Mutations in a minibinder against an Oxalobacteraceae copper chaperone

The target is a copper chaperone from Oxalobacteraceae: MKSETLTLASPLNEAGALQAAQLLNSMSGVSKVAITTAAGAIDVAFDENLTSVQELRTVLQKAGLRVKPLAHGEAGMCCGSCGG

The starting binder has 64 residues: SSITMAVRRAGIYIYIFIKMEDGGDIRIIFYRAKSREELEKVIRDVRSEMPEEAFRRFLRLLNQ

Modelled complex:
Amino acid sequence: MKSETLTLASPLNEAGALQAAQLLNSMSGVSKVAITTAAGAIDVAFDENLTSVQELRTVLQKAGLRVKPLAHGEAGMCCGSCGG
Amino acid sequence: SSITMAVRRAGIYIYIFIKMEDGGDIRIIFYRAKSREELEKVIRDVRSEMPEEAFRRFLRLLNQ
């Protein structure tokens, strides 16, 4: 069981938040969805054996929501493998 | 701190709608709990999500 916070490019309105929550809830392995509309923040708890954060992001993007990249390592791809 | 709260159960689903009157923020929390054990975990998680007063309101609404 894993938790991730997905941040949208813009705030949601009430109807959009309900739609996003229902959409994610319909996915296998999703057990909790918490949306804060003004922050555009979606917290999801899911079973990583049944789905993935990439799949969650894909579903939201297909529904027309712009999801920011995951905020880890400031989007850096290189981590010490080249000596610097 | 004034909040408006609605709680709905539909089968294994629990839906919590919270509107915070001081900022106009809306928080929608959806849980899936298909067993008593999962429901107990949900209640513990909700307890950590809100102040004691709001949590007591959640329990009252959940059991109506």

All structures and binding effects described here are computed predictions, not laboratory measurements.

The first design, p.Tyr15Ile + p.Phe17Asp, leaves predicted affinity about unchanged. On the binder's second strand, Tyr15 rests against target Leu18 and Phe17 against target Glu14, and neither replacement holds a steady contact. Binder Phe30 now reaches Leu18, and binder Tyr13 hydrogen-bonds to the backbone of target Asn25, which may compensate. The starting binder remains the reference.

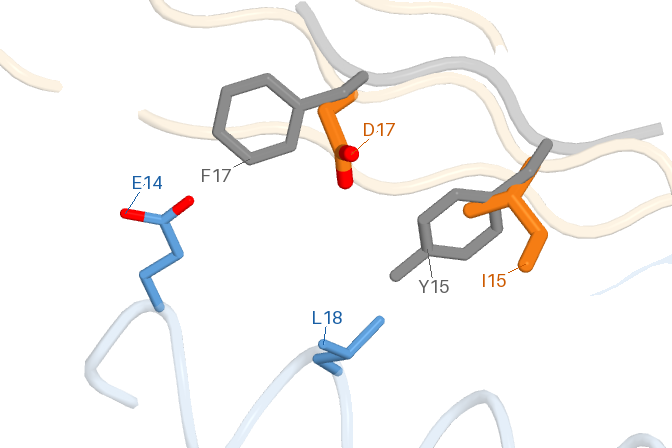
The p.Tyr15Ile + p.Phe17Asp sites, with old side chains in gray, new ones in orange, and target Glu14 and Leu18 in blue. Here and below, any dashes link polar atoms that lie close in one sampled model; a bond that most other predictions lack is treated as absent in the text.

With p.Phe30Leu, the binder is predicted to bind more tightly. Position 30 lies on its third strand, pairing backbone to backbone with target Val33. Phenylalanine leans on target Asn25, whereas leucine fits against Ala21, Gln22 and Asn25 of the target helix and adds a hydrogen bond from its backbone to Asn25. The smaller side chain probably suits this surface better. Nearby, binder Tyr15 gains a hydrogen bond to target Gln22, and binder Phe17 shifts from Glu14 to Leu18. This design becomes the reference.

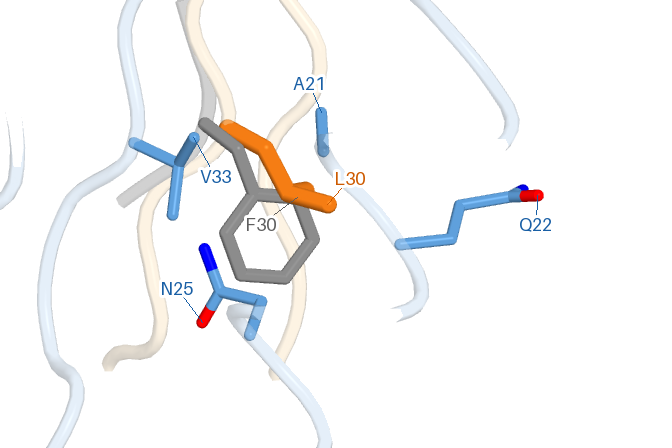
The p.Phe30Leu site with target Ala21, Gln22, Asn25 and Val33.

The pair p.Ile14Thr + p.Tyr15Ile scores far below the reference. Binder Ile14 has no steady partner, and threonine only grazes target Asn25. Ile15 gives up the tyrosine's contacts with target Leu18 and Gln22, while binder Phe17 also leaves Leu18. Since p.Tyr15Ile was tolerated in another background, the cost may come from the Gln22 contacts now at stake, from threonine unsettling the strand, or both.

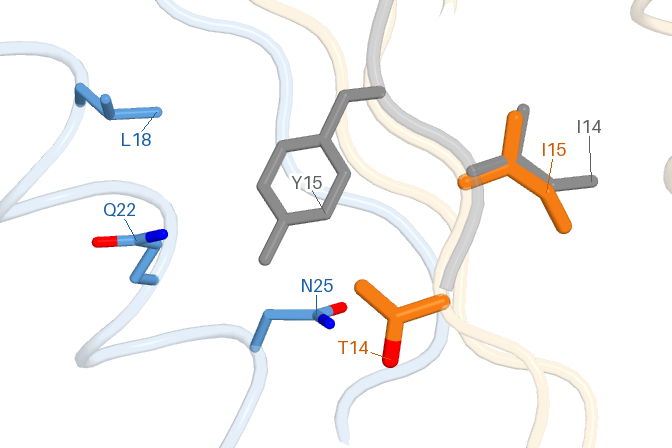
The p.Ile14Thr + p.Tyr15Ile sites with target Leu18, Gln22 and Asn25.

Predicted affinity is lower for p.Leu30Met + p.Asp45Glu. Binder Met30 still touches target Asn25 but loses the hydrogen bond to it, along with the packing against Ala21 and Gln22. On the binder's first helix, Glu45 preserves the aspartate's salt bridge to target Lys32. That points tentatively to methionine, although binder Arg27 also loses its salt bridge to target Asp43.

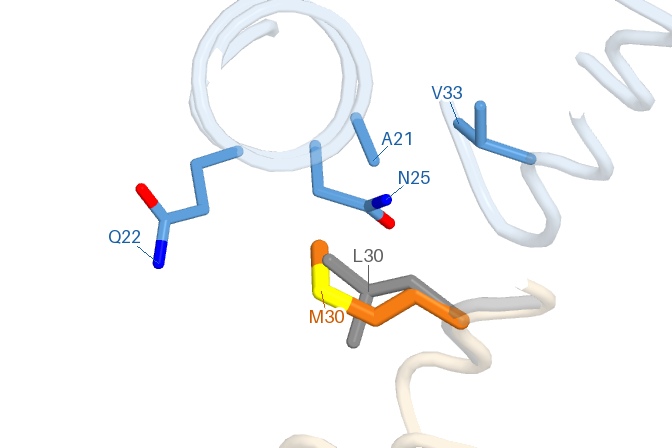
The p.Leu30Met site with target Ala21, Gln22, Asn25 and Val33.

The calculation favors p.Ile26Asn + p.Val42Ala. On the binder's third strand, Asn26 keeps the backbone hydrogen bonds to target Thr37 but sheds isoleucine's packing against Glu14 and Thr37. Binder Ile28 picks up Glu14, and binder Asp25 and Arg27 settle against target Thr36. Position 42, in the binder's first helix, has no steady target contact with either residue. Neither mutation can be credited alone, and both pass into the new reference.

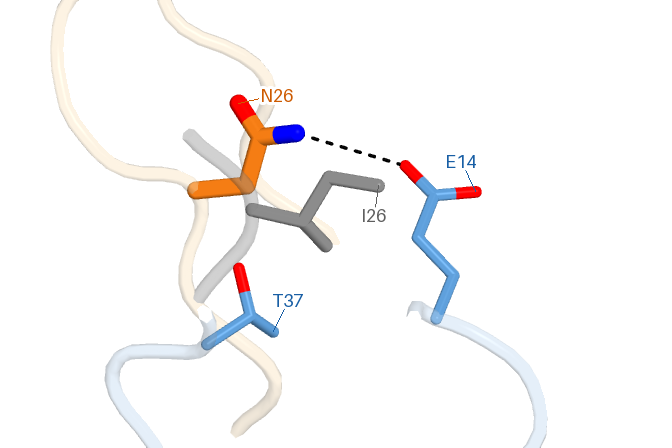
The p.Ile26Asn site with target Glu14 and Thr37.

Introducing p.Leu30Phe + p.Arg32Lys is predicted to weaken binding. Binder Phe30 covers the same helix residues as leucine here but loses the backbone hydrogen bond to target Asn25. Further along the strand, lysine retains arginine's hydrogen bonds to the backbone of target Asn25 and Met27 and adds one to Val30. Given the earlier comparison at position 30, phenylalanine is the likelier liability.

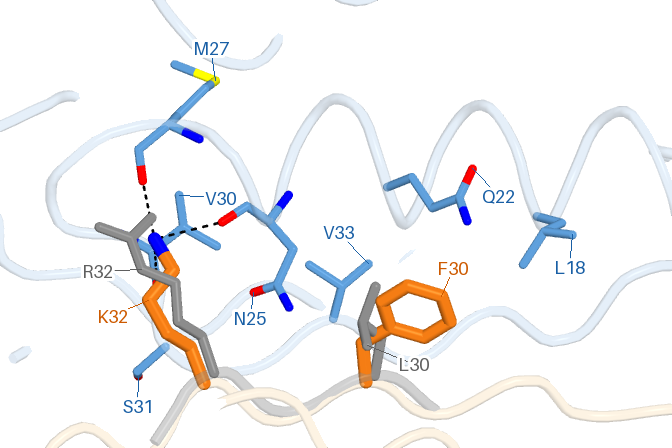
The p.Leu30Phe + p.Arg32Lys sites with target residues including Gln22, Asn25, Met27 and Val30.

For p.Leu30Ile + p.Arg32Ile, predicted affinity is much lower. Binder Ile30 holds on to target Ala21 but not Gln22 or Asn25, perhaps because branching so near the backbone limits its reach. Binder Ile32 has no side-chain donor to replace arginine's hydrogen bonds to the backbone of target Asn25 and Met27. Strand pairing survives at both positions, so it seems insufficient by itself.

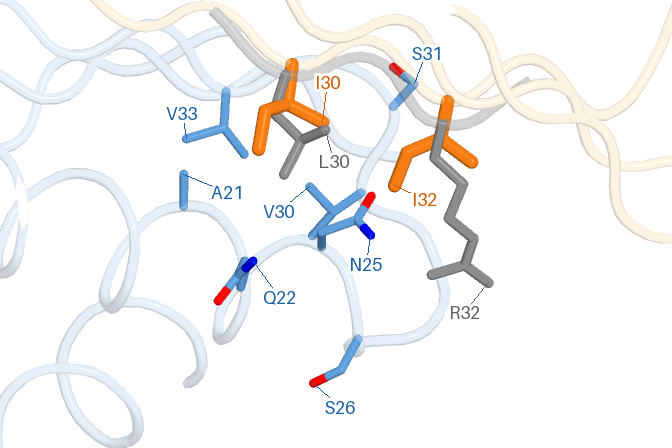
The p.Leu30Ile + p.Arg32Ile sites with target residues including Ala21, Gln22, Asn25 and Ser31.

The design p.Ile29Met + p.Tyr31Gln is strongly disfavored by the calculation. Binder Ile29 lies across Lys32 and Ala34 of the target strand, and methionine keeps only Ala34. Binder Gln31 still touches target Lys32, but without tyrosine's broad ring. Binder Tyr15 also disengages from the target helix. Poorer cover for the lysine is a plausible cause, to which either mutation could contribute.

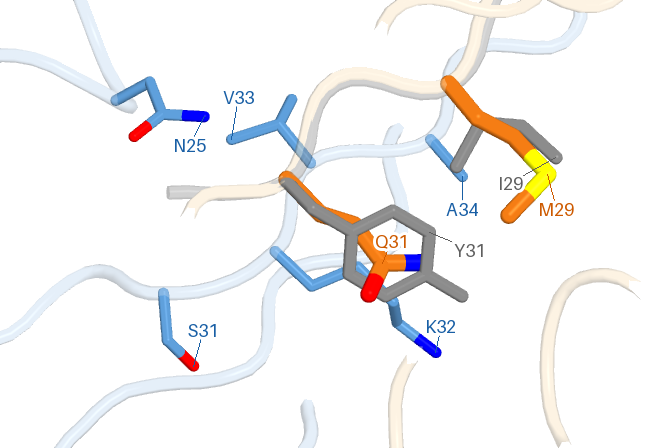
The p.Ile29Met + p.Tyr31Gln sites with target Asn25 and Ser31 through Ala34.

On its own, p.Arg32Met is predicted to weaken binding greatly. Methionine maintains the main-chain pairing with target Ser31 but loses arginine's packing there and its hydrogen bonds to the backbone of target Asn25 and Met27. Length alone appears inadequate at binder position 32, where the target's carbonyls probably need a positively charged, hydrogen-donating tip.

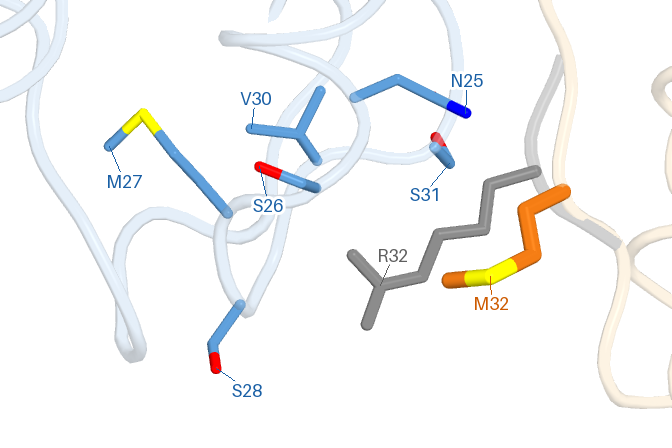
The p.Arg32Met site with target Asn25 through Ser28, Val30 and Ser31.

The combination p.Arg32Asn + p.Asp45Asn scores far below the reference. Binder Asn32 hydrogen-bonds to target Asn25 and the backbone of Val30, but this short, neutral residue does not reproduce arginine's bonds to the Asn25 and Met27 backbone. Binder Asn45, lacking aspartate's charge, loses the salt bridge and packing with target Lys32. Both losses may matter.

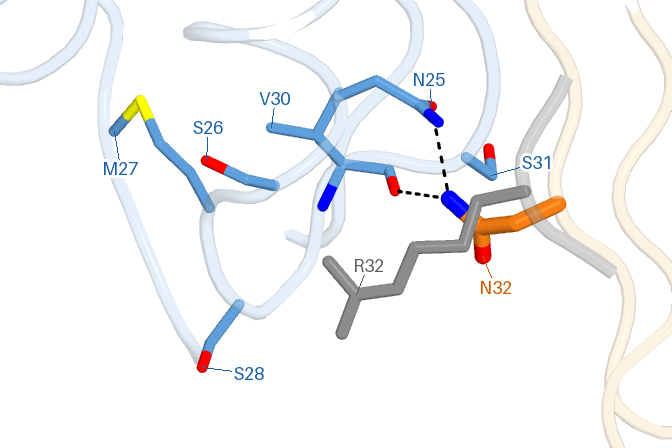
The p.Arg32Asn site with target Asn25 through Ser28, Val30 and Ser31.

With p.Tyr31Gln alone, the binder is predicted to bind much more weakly. Its tyrosine lies against target Lys32 in the reference, but the variant cannot be placed reliably, so there are no new contacts to interpret. An aromatic face suits lysine's long side chain, which may explain the loss. This mutation could also account for the earlier result with p.Ile29Met.

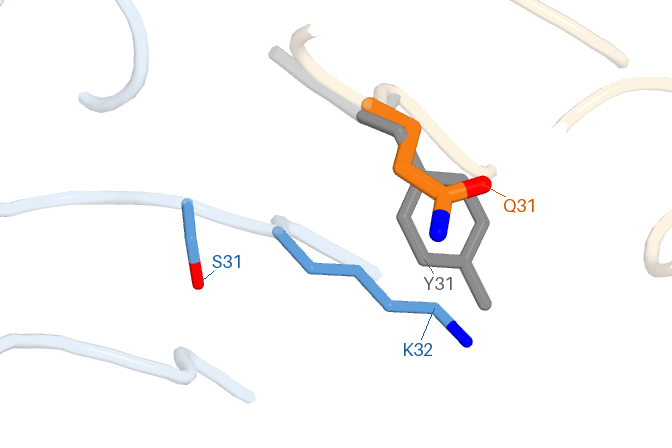
The p.Tyr31Gln site with target Ser31 and Lys32.

The calculation disfavors p.Asp25Trp. Binder Asp25, early in the third strand, nestles against target Thr36 and Ala38 and hydrogen-bonds to Thr37 and the backbone of Ala38 and Ala39. Tryptophan merely brushes Thr37. A small hydrogen-bond acceptor seems better matched to this spot than a bulky ring.

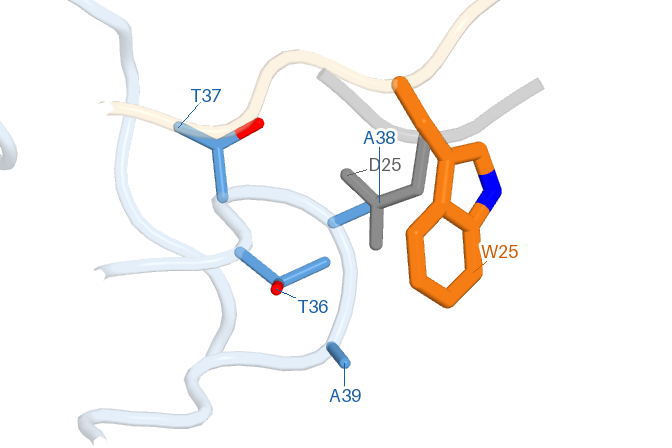
The p.Asp25Trp site with target Thr36, Thr37, Ala38 and Ala39.

Predicted affinity is far lower with p.Tyr31Asp + p.Asp45Trp. Both original binder residues engage target Lys32, so the design removes an aromatic contact and a salt-bridge partner together. No trustworthy binding arrangement emerges, and the separate effects remain unknown.

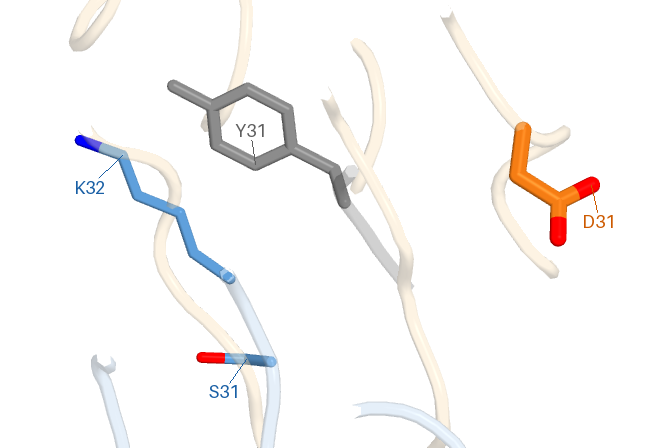
The p.Tyr31Asp site, with the variant overlaid on the reference pose, beside target Ser31 and Lys32.

The design p.Asn26Ile + p.Arg32Lys scores above the reference. Restoring binder Ile26 recovers the packing against target Glu14 and Thr37. Binder Lys32 bonds to the backbone of target Asn25 and Met27, as arginine does, and also to that of Val30, suggesting that its ammonium group fits well among these carbonyls. Elsewhere, binder Lys19 gains a salt bridge to target Glu14, while binder Tyr15 leaves the target helix. The gain cannot be divided between the mutations, and both are carried forward in the new reference.

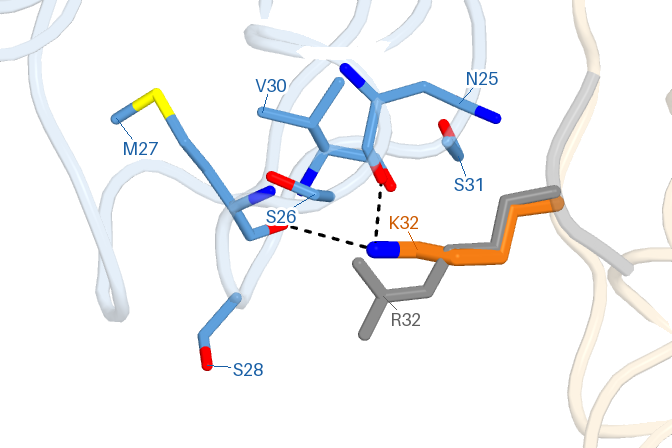
The p.Arg32Lys site with target Asn25 through Ser28, Val30 and Ser31.

With p.Phe17Tyr + p.Lys19His, predicted affinity is essentially the same. On the binder's second strand, Tyr17 only skims target Leu18, where phenylalanine makes steady contact. Binder His19 trades the salt bridge with target Glu14 for a hydrogen bond and packing. These changes may be minor or may cancel, and the reference stays.

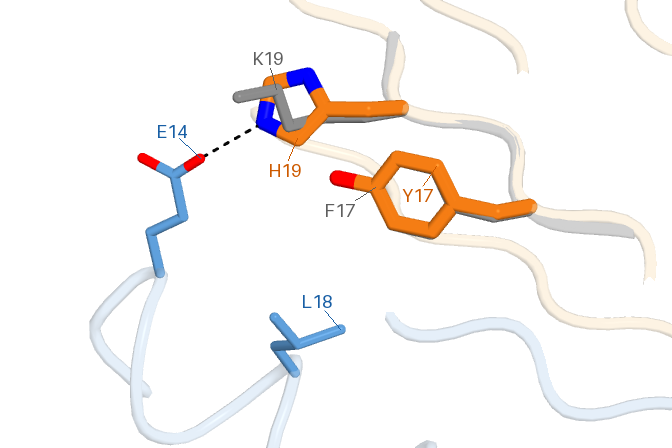
The p.Phe17Tyr + p.Lys19His sites with target Glu14 and Leu18.

The mutation p.Ile26Val scores about level with the reference and is not retained. Valine preserves the packing and backbone hydrogen bonds with target Thr37 but no longer reaches target Glu14, implying that this particular contact adds little.

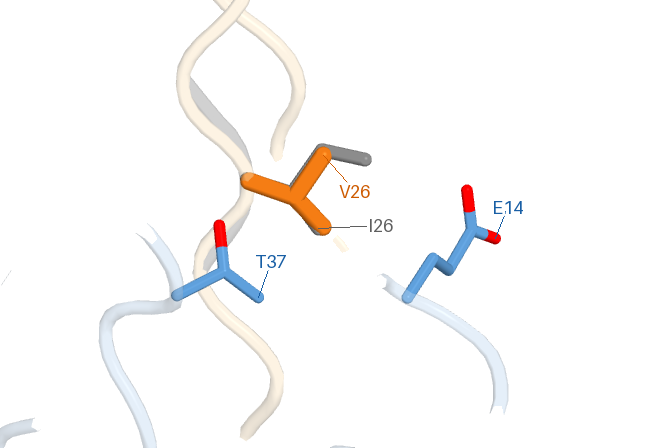
The p.Ile26Val site with target Glu14 and Thr37.

A binder carrying p.Ile26Leu + p.Tyr31Glu is predicted to bind far more weakly. In the reference, these positions contact target Glu14 and Thr37, and target Lys32, respectively, but the variant's placement is too uncertain to describe. Losing binder Tyr31 is the likelier cause, given its other replacements, though leucine may contribute. Offering the target lysine an acid does not rescue the design.

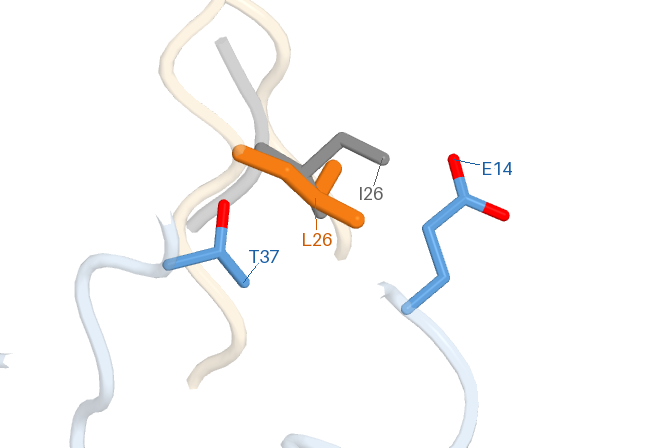
The p.Ile26Leu site with target Glu14 and Thr37.

The best design overall carries p.Phe30Leu + p.Arg32Lys + p.Val42Ala, and its predicted affinity is much higher than that of the starting binder. Its interface is modelled with confidence, and its sequence is: SSITMAVRRAGIYIYIFIKMEDGGDIRIILYKAKSREELEKAIRDVRSEMPEEAFRRFLRLLNQ

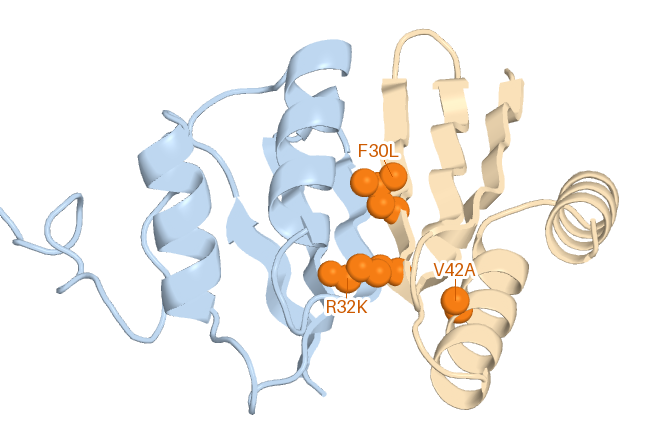
The whole final complex, with the target in pale blue, the binder in pale orange, and side chains that differ from the start as orange spheres.

The predictions favor a binder strand whose positions 26, 28, 30 and 32 pair with the backbone of target Thr37, Ile35, Val33 and Ser31. Facing the target helix, binder Ile28 covers Ala17 and Leu18, and position 30 does best with leucine against Ala21, Gln22 and Asn25. Binder position 32 calls for a long, positive donor, lysine or arginine, that reaches the target backbone around Asn25 and Met27. On the strand's other face, the favored designs surround target Lys32 with binder Ile29, the ring of Tyr31, and the helix acids Asp45 and Glu49. Aspartate is preferred to tryptophan at binder position 25, while positions 17, 19 and 26 allow some variation. The calculations argue most clearly against replacing binder Tyr31 with a polar, nonaromatic residue or making position 32 nonpolar. They also disfavor phenylalanine at position 30 and, on the less certain evidence of paired mutations, methionine or isoleucine there and loss of the charge at position 45.